# Editing a minibinder against an ABM domain-containing protein

The target is an ABM domain-containing protein: MFVQVSHIEIFPDKLKQIKSIFRESVLPIIESQDGFVKFHLYTNEKNNTIVVNSFWDSEESIERVFNSGIYQDQVTKFEKLFASSPIRNVYEVSI

The starting design is a 92-residue minibinder: SVVKKKSDVEGVEEELEYYLESLDEFLKVLEEQKVPEEIKEKFRKLYEKAKRKGKKVSFRVIAARYQGYIYITSFIYVNGYLQAEPVYKRKD

Modelled complex:
């Protein structure tokens, strides 16, 4: 199992809007993809940051979503709310 | 090209969006927006790598004013796929 992790600072006072975008628009699309396992959105109001963890059955499933353009289409829904450069990594879930 | 439009993000006072295919034009926009040289150099390296492989490159820039800051988000696409999207923040 693999996780794609994104750390993103959001514009001040926009965390409620981010949660709505993820719940209503991003998650329905992502959870329909082959190899999807689960999704967690973490928010911190003190520093206006989010952590987005999407879990997949394989690294190939992550690559397919990125190479198909589906990932980029989801990012466009909230990219205007970025207050800093996103930090993105892929990890194997070891335990 | 340049599009000045009302942002769909509440509280954004002004937004400019640039669509560019020329590296020189893209770097001029970043320079006008006071984007640091280290970010521009990252884009030069990505562009050169893509061009050595004969790939198509395009760029986008979003400059937005929000709560006393200017946020510049810069994008490079290789064969239509986003490769990088750094954000630079400066005081208005």
């Amino acid at each position: 199992m693999f996780v794609q992790v994104s750390h993103i600072e959001i514009f001040p006072d926009k965390l409620k809007q981010i949660k709505s975008i993820f719940r209503e628009s991003v998650l329905p699309i992502i959870e329909s993809q082959d190899g999807f396992v689960k999704f967690h959105l973490y928010t911190n109001e003190k520093n206006n940051t989010i952590v987005v963890n999407s879990f997949w059955d394989s690294e190939e499933s992550i690559e397919r979503v990125f190479n198909s353009g589906i990932y980029q289409d989801q990012v466009t829904k909230f990219e205007k709310l970025f207050a800093s450069s996103p930090i993105r990594n892929v990890y194997e879930v070891s335990i | 090209s340049v599009v000045k439009k009302k942002s769909d993000v509440e509280g954004v006072e002004e937004e400019l969006e640039y669509y560019l295919e020329s590296l020189d034009e893209f770097l001029k926009v970043l320079e006008e927006q006071k984007v640091p040289e280290e970010i521009k150099e990252k884009f030069r390296k990505l562009y050169e790598k893509a061009k050595r492989k004969g790939k198509k490159v395009s760029f986008r820039v979003i400059a937005a004013r929000y709560q006393g800051y200017i946020y510049i988000t810069s994008f490079i696409y290789v064969n239509g796929y986003l490769q990088a999207e750094p954000v630079y923040k400066r005081k208005d």

## The site

The binder's strands and loops meet several neighbouring patches of the target. Binder Y66, Q67 and Y71 lie against the target loop from F11 to K14. Binder V9, E15, R60, I62 and F75 face the helical target residues E79, K80 and L81, while the binder's fifth strand follows the target loop from F82 to P86.

All structures and outcomes here are computed, and none has been confirmed by experiment. Each variant is compared with the baseline, the best design so far.

## E15→R

Should E15→R be adopted, the target is predicted to be held more weakly. Binder E15, on the second strand, rests against target K80 and forms a salt bridge with it. The variant has no reliable bound structure, but arginine plausibly turns that attraction into repulsion. E15 stays.

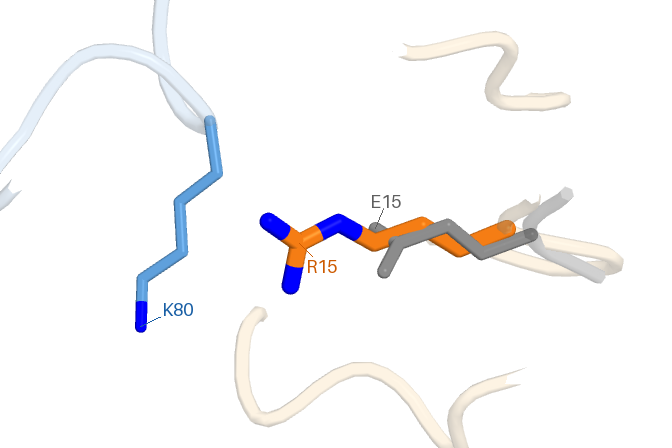
E15→R beside target K80, with the old side chain gray, the new one orange and the target blue. The close-ups each come from a single predicted structure, whose polar contacts are dashed; the text goes by what most predictions agree on, which may be fewer bonds.

## T73→H and E85→L

Once T73→H and E85→L are introduced, the modelled interaction strengthens greatly. On the binder's fourth strand, T73 has no lasting contact, whereas histidine reaches target K80 and hydrogen-bonds to the backbone of F82. On the fifth strand, E85 touches target P86 and pairs with R88, but lies near the like charge of E79. Leucine instead nestles against target E79 and F82. Elsewhere, binder Y81 shifts from target N67 to G69.

The new hydrogen bond and the relief of repulsion may both help, though their shares cannot be separated. Both edits enter the baseline.

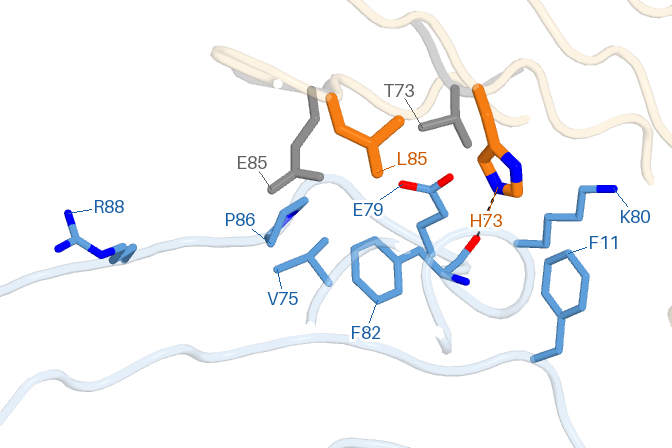
E85→L and T73→H among target F11, V75, E79, K80, F82, P86 and R88.

## R60→K and Y66→I

If R60→K and Y66→I are applied, predicted binding falls sharply. In the baseline's third strand, R60 forms a salt bridge with target E79, while Y66 lies against target F11, P12 and K14 and hydrogen-bonds to the P12 backbone. The variant cannot be placed with confidence. Lysine keeps the charge with less reach, and isoleucine lacks both ring and hydroxyl, so either could be responsible. Neither is kept.

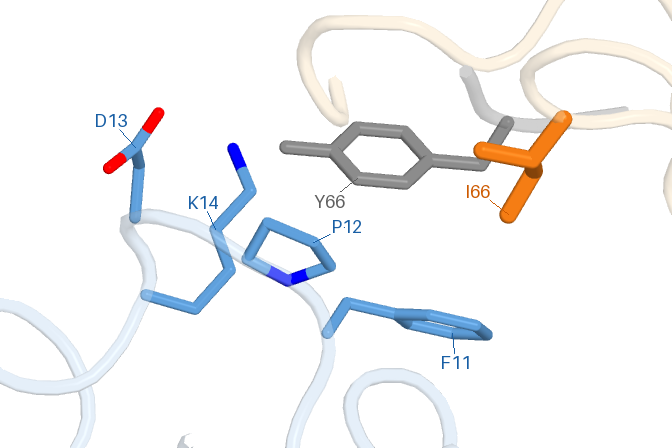
Y66→I beside target F11, P12, D13 and K14.

## E17→I and Y66→N

The computed effect of E17→I with Y66→N on binding is strongly negative. Binder E17, on the second strand, only grazes target K80, while Y66 covers much of the target loop around P12. No dependable complex emerges. Asparagine may be too small to replace the ring, although the lost charge at position 17 could also matter. The baseline stands.

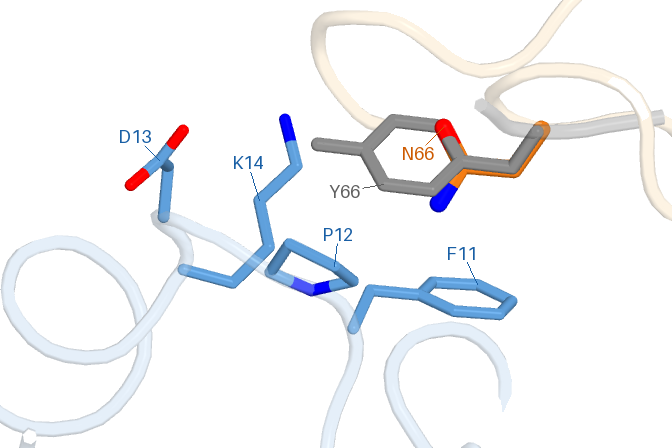
Y66→N against the target loop from F11 to K14.

## R60→Q

The R60→Q variant is expected to lose affinity. Binder R60 pairs with target E79 while sitting near the positive K80. Glutamine makes no stable contact, and binder L85 slips from target E79 to P86. The salt bridge seems to be worth more than the nearby repulsion costs, and R60 stays.

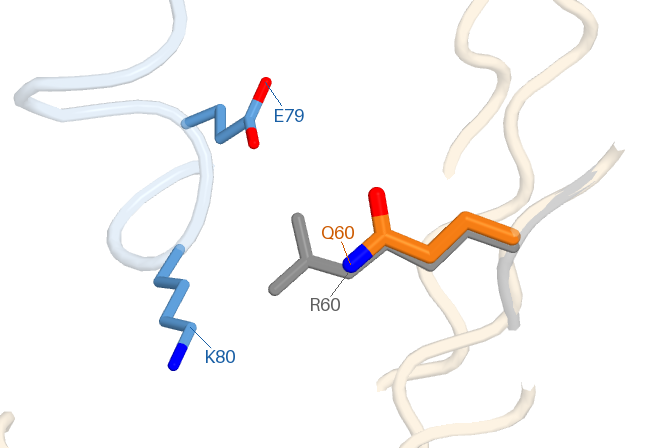
R60→Q near target E79 and K80.

## Q67→R

Should Q67→R be adopted, the target is predicted to be held about as tightly as before. Q67, in a binder loop, hydrogen-bonds to target D13, and arginine leans on the same residue and forms a salt bridge. Charged groups must shed water to pair, which may cancel the added attraction. The baseline keeps Q67.

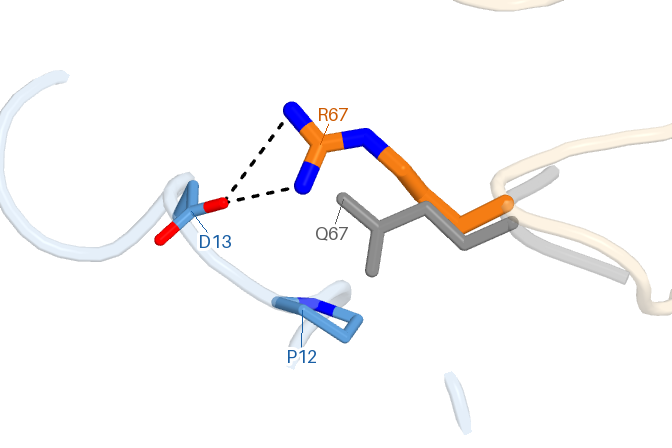
Q67→R beside target P12 and D13.

## V9→D

Once V9→D is introduced, the modelled interaction weakens. V9, in a binder loop, tucks against target K80 and L81. Aspartate instead makes a backbone hydrogen bond with target K14 and a hydrogen bond to Q17. Nearby salt bridges rearrange: binder E10 pairs with target K14, and binder E14 and E17 pair with target K80 as D8 lets go. These polar gains apparently do not repay the loss of hydrophobic packing and the D8 pairing. V9 is retained.

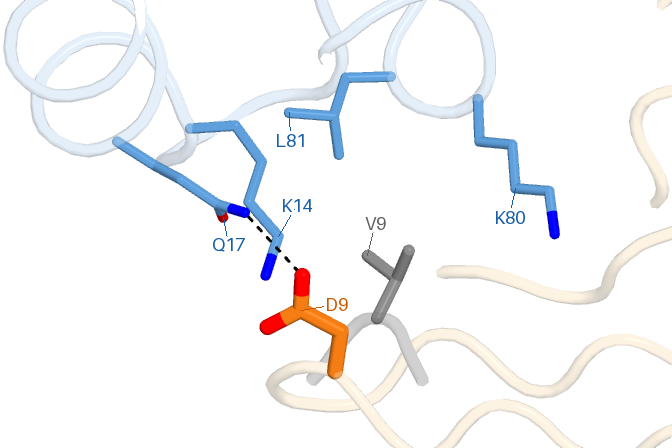
V9→D among target K14, Q17, K80 and L81.

## I62→T and L85→V

If I62→T and L85→V are applied, predicted binding goes down. Binder I62, on the third strand, presses against target K80, a contact that threonine does not sustain. Valine at binder position 85 keeps target F82 but no longer reaches E79. Both edits shrink a hydrophobic side chain, so thinner packing at either position is a likely cause. Both are dropped.

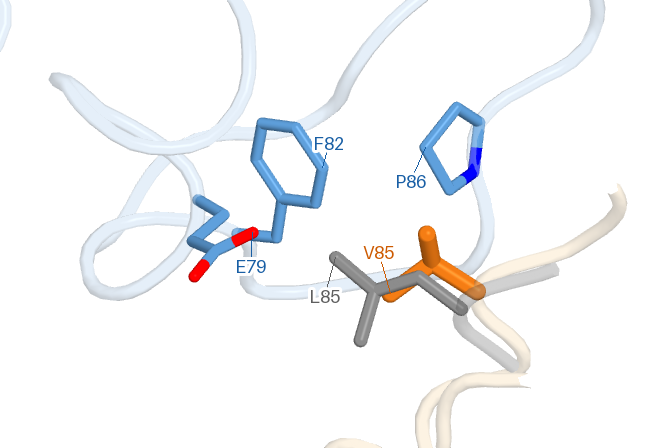
L85→V beside target E79, F82 and P86.

## Y71→I

The computed effect of Y71→I on binding is strongly negative. Binder Y71, on the fourth strand, sits against target F11 and A83, and with isoleucine the bound arrangement becomes uncertain. A short, branched side chain probably cannot reproduce the fit of the flat ring. Y71 stays.

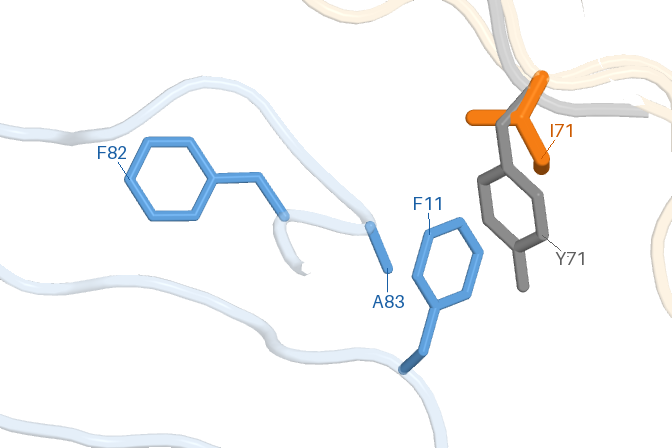
Y71→I beside target F11, F82 and A83.

## D8→L and H73→R

The variant with D8→L and H73→R is expected to lose much of its affinity. In the baseline, binder loop residue D8 forms a salt bridge with target K80, and H73 touches that lysine while bonding to the target's F82 backbone. The new contacts cannot be read reliably. Removing a negative charge and adding a positive one could each make the surface less welcoming to K80. Neither edit is carried forward.

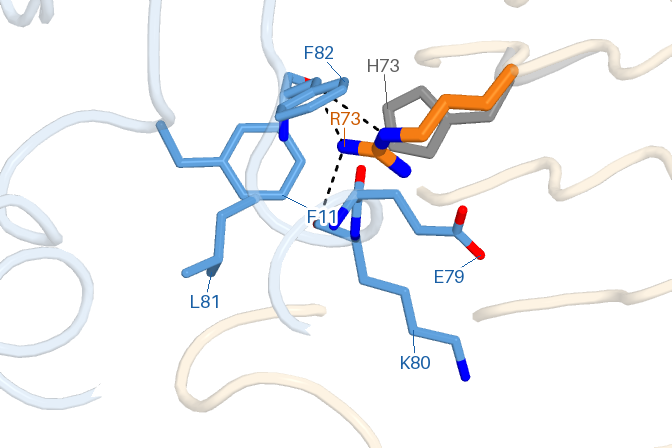
H73→R among target F11, E79, K80, L81 and F82.

## E17→D and L85→F

Should E17→D and L85→F be adopted, the target is predicted to be held far more weakly. Shortening binder E17 removes its faint touch on target K80. Phenylalanine at position 85 keeps target F82, leaves E79 and reaches V75 and P86, while binder L82 gains a backbone hydrogen bond with target Q72. These contacts do not explain so large a loss, and neither edit can be singled out. The baseline is unchanged.

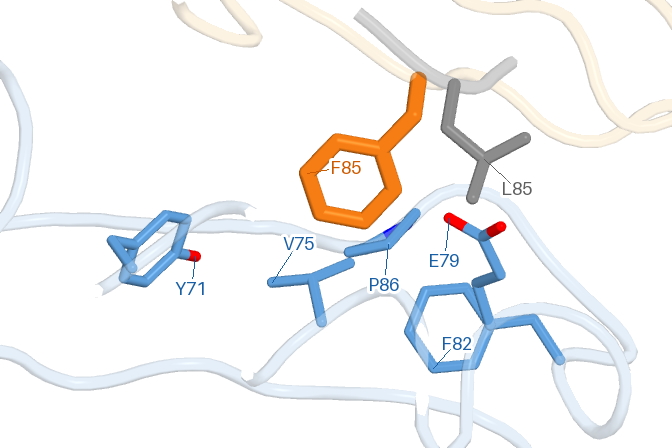
L85→F among the target's Y71, V75, E79, F82 and P86.

## E14→R and I62→L

Once E14→R and I62→L are introduced, the modelled interaction weakens. Binder position 14, on the second strand, has no persistent target contact in either form. Leucine at 62 meets target K80 as isoleucine does, though binder L85 loses target E79. The altered branching or the more positive charge might be responsible, but the contacts give little guidance. Both edits are set aside.

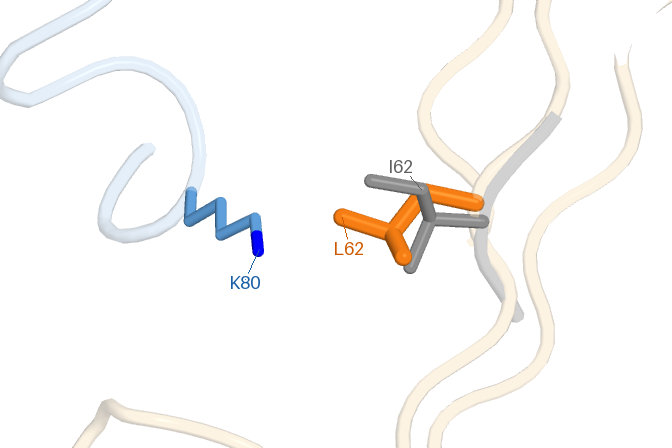
I62→L against target K80.

## D8→L

If D8→L is applied alone, predicted binding drops steeply. Leucine cannot make the salt bridge that binder D8 forms with target K80, and the variant finds no convincing position on the target. This edit is therefore damaging even without H73→R, which suggests that an acid here helps secure the lysine. D8 stays.

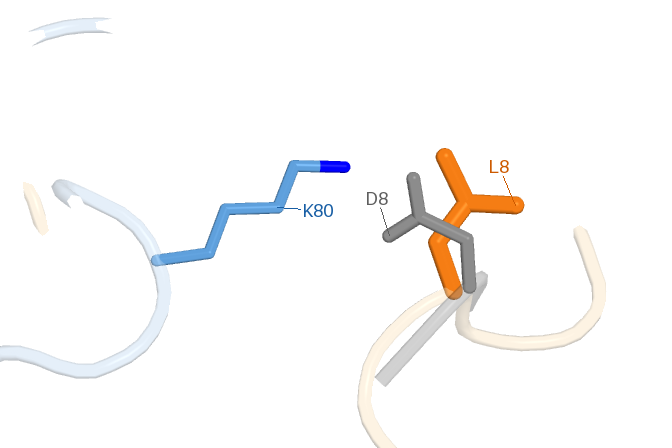
D8→L beside target K80.

## K49→E and H73→Y

The computed effect of K49→E with H73→Y on binding is strongly negative. K49, in the binder's second helix, has no regular target partner, whereas H73 engages target K80 and the F82 backbone. The resulting complex is too uncertain to interpret. Tyrosine may be too long to preserve histidine's hydrogen bond, but an indirect effect of K49→E cannot be excluded. Neither is kept.

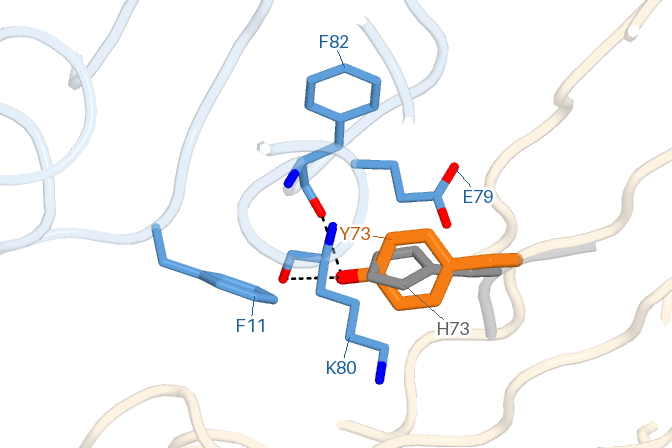
H73→Y among target F11, E79, K80 and F82.

## Q67→E

The Q67→E variant is expected to lose affinity. Glutamate has nearly the shape of glutamine, but replaces the hydrogen bond to target D13 with a close approach of like charges. Binder L85 also parts from target E79. Since glutamine and arginine fare alike here, repulsion from D13 is the likely explanation. Q67 remains.

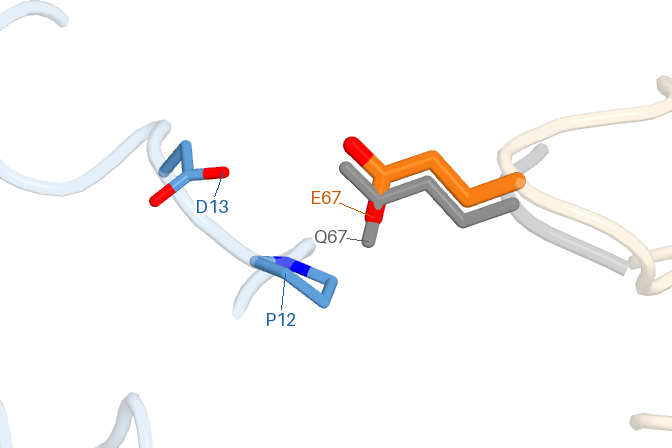
Q67→E beside target P12 and D13.

## Y71→W

Should Y71→W be adopted, the target is predicted to be held much more weakly. Tryptophan still meets target F11 and A83, and binder H73 gains contact with F11. However, binder Y66, L85 and V87 lose their packing against target P12, E79 and S85, respectively. The larger ring may wedge the surfaces apart. Together with Y71→I, this points to a space sized for tyrosine, which is retained.

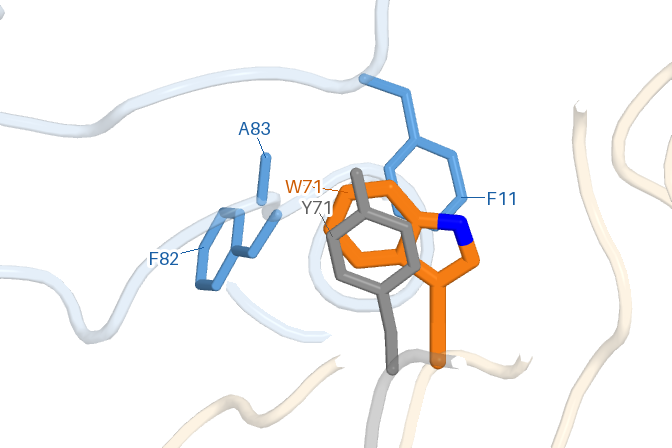
Y71→W beside target F11, F82 and A83.

## E10→K

Once E10→K is introduced, the modelled interaction persists essentially unaltered. This binder loop position makes a backbone hydrogen bond with target K14 both before and after. A main-chain bond can survive a change of side chain, which probably explains why even a charge reversal is tolerated. The baseline keeps E10.

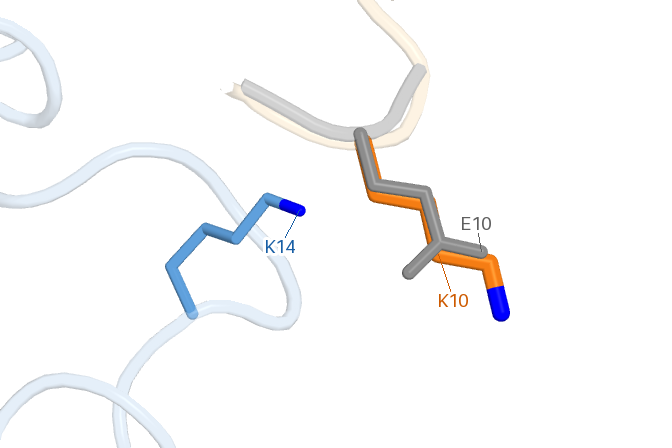
E10→K beside target K14.

## P86→E

If P86→E is applied, predicted binding goes up. Binder P86, on the fifth strand, only brushes target S85, whereas glutamate hydrogen-bonds to it. Proline lacks a backbone NH and restricts strand geometry, so replacing it may also help the strand settle along the target loop. Binder E17 gains a salt bridge with target K80. Binder L85 loses target E79, suggesting that this contact alone does not account for earlier losses. P86→E joins the baseline.

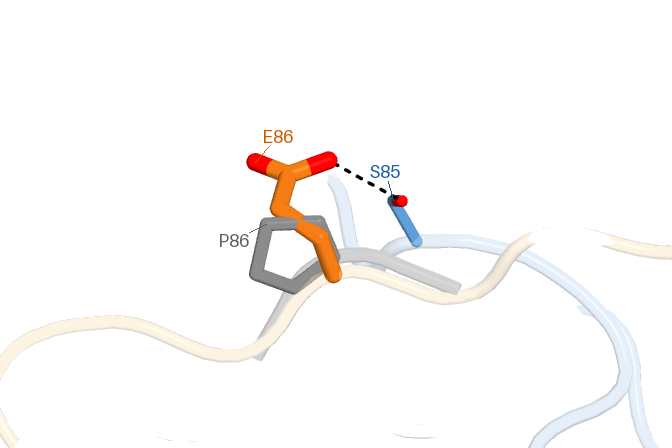
P86→E beside target S85.

## V87→Q

The computed effect of V87→Q on binding is strongly negative. Binder V87, on the fifth strand, fits against target A83, S84 and S85 and makes a backbone hydrogen bond with S85. Glutamine yields no trustworthy complex. Valine is compact and favors strands, so a longer, polar residue may disturb both the packing and the backbone alignment. V87 stays.

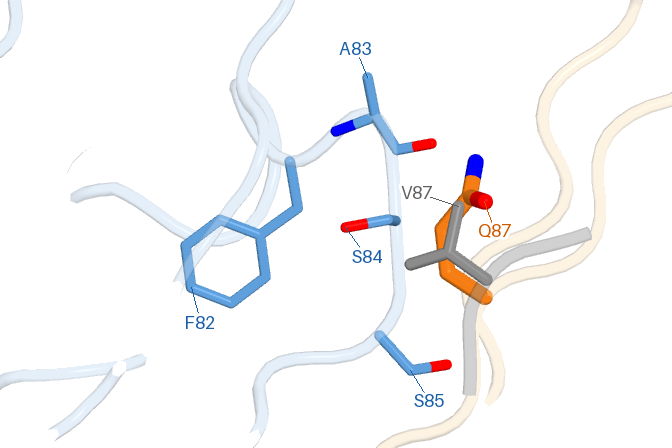
V87→Q beside target F82, A83, S84 and S85.

## The best design

The best design carries T73→H, E85→L and P86→E, and is predicted to bind far better than the starting design: SVVKKKSDVEGVEEELEYYLESLDEFLKVLEEQKVPEEIKEKFRKLYEKAKRKGKKVSFRVIAARYQGYIYIHSFIYVNGYLQALEVYKRKD

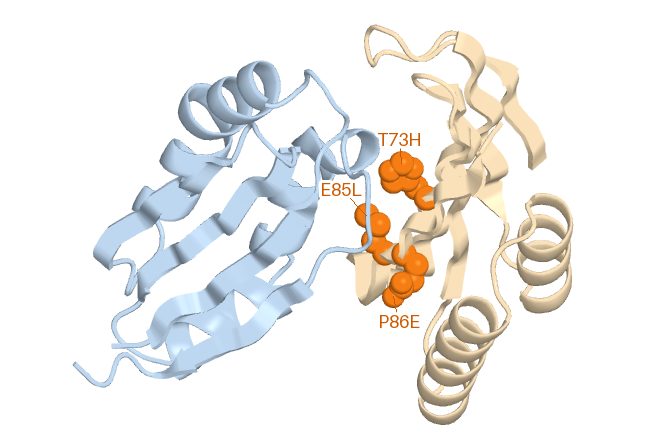
The whole final complex, with the target pale blue, the binder pale orange and the side chains that differ from the start as orange spheres.

## What this target wants from a binder

The predictions favor surrounding target K80 with acids for its charged tip and nonpolar groups for its long stem. Binder D8, E15 and E17 supply the salt bridges, while V9 and I62 supply the packing. Single edits support D8, V9 and E15 directly. The neighbouring target E79 is best served by arginine at binder position 60.

Around target F11, the favored binder has tyrosine at 71, where both isoleucine and tryptophan fare badly. Tyrosine at 66 and histidine at 73 combine ring packing with hydrogen bonds to the target backbone, although each is changed only alongside another edit. Along the target loop from F82 to P86, the predictions favor a hydrogen-bonding residue such as glutamate at binder position 86, compact valine at 87 and, on the evidence of paired edits, leucine at 85.

There is more freedom at binder position 10, which accepts either charge, and at 67, which accepts glutamine or arginine. The predictions argue against an acid facing target D13, the removal or reversal of the acids paired with target K80, and polar replacements for binder V9 or V87. They also caution against adding bulk to a side chain that already fits, since a new contact in one place can come with looser packing elsewhere.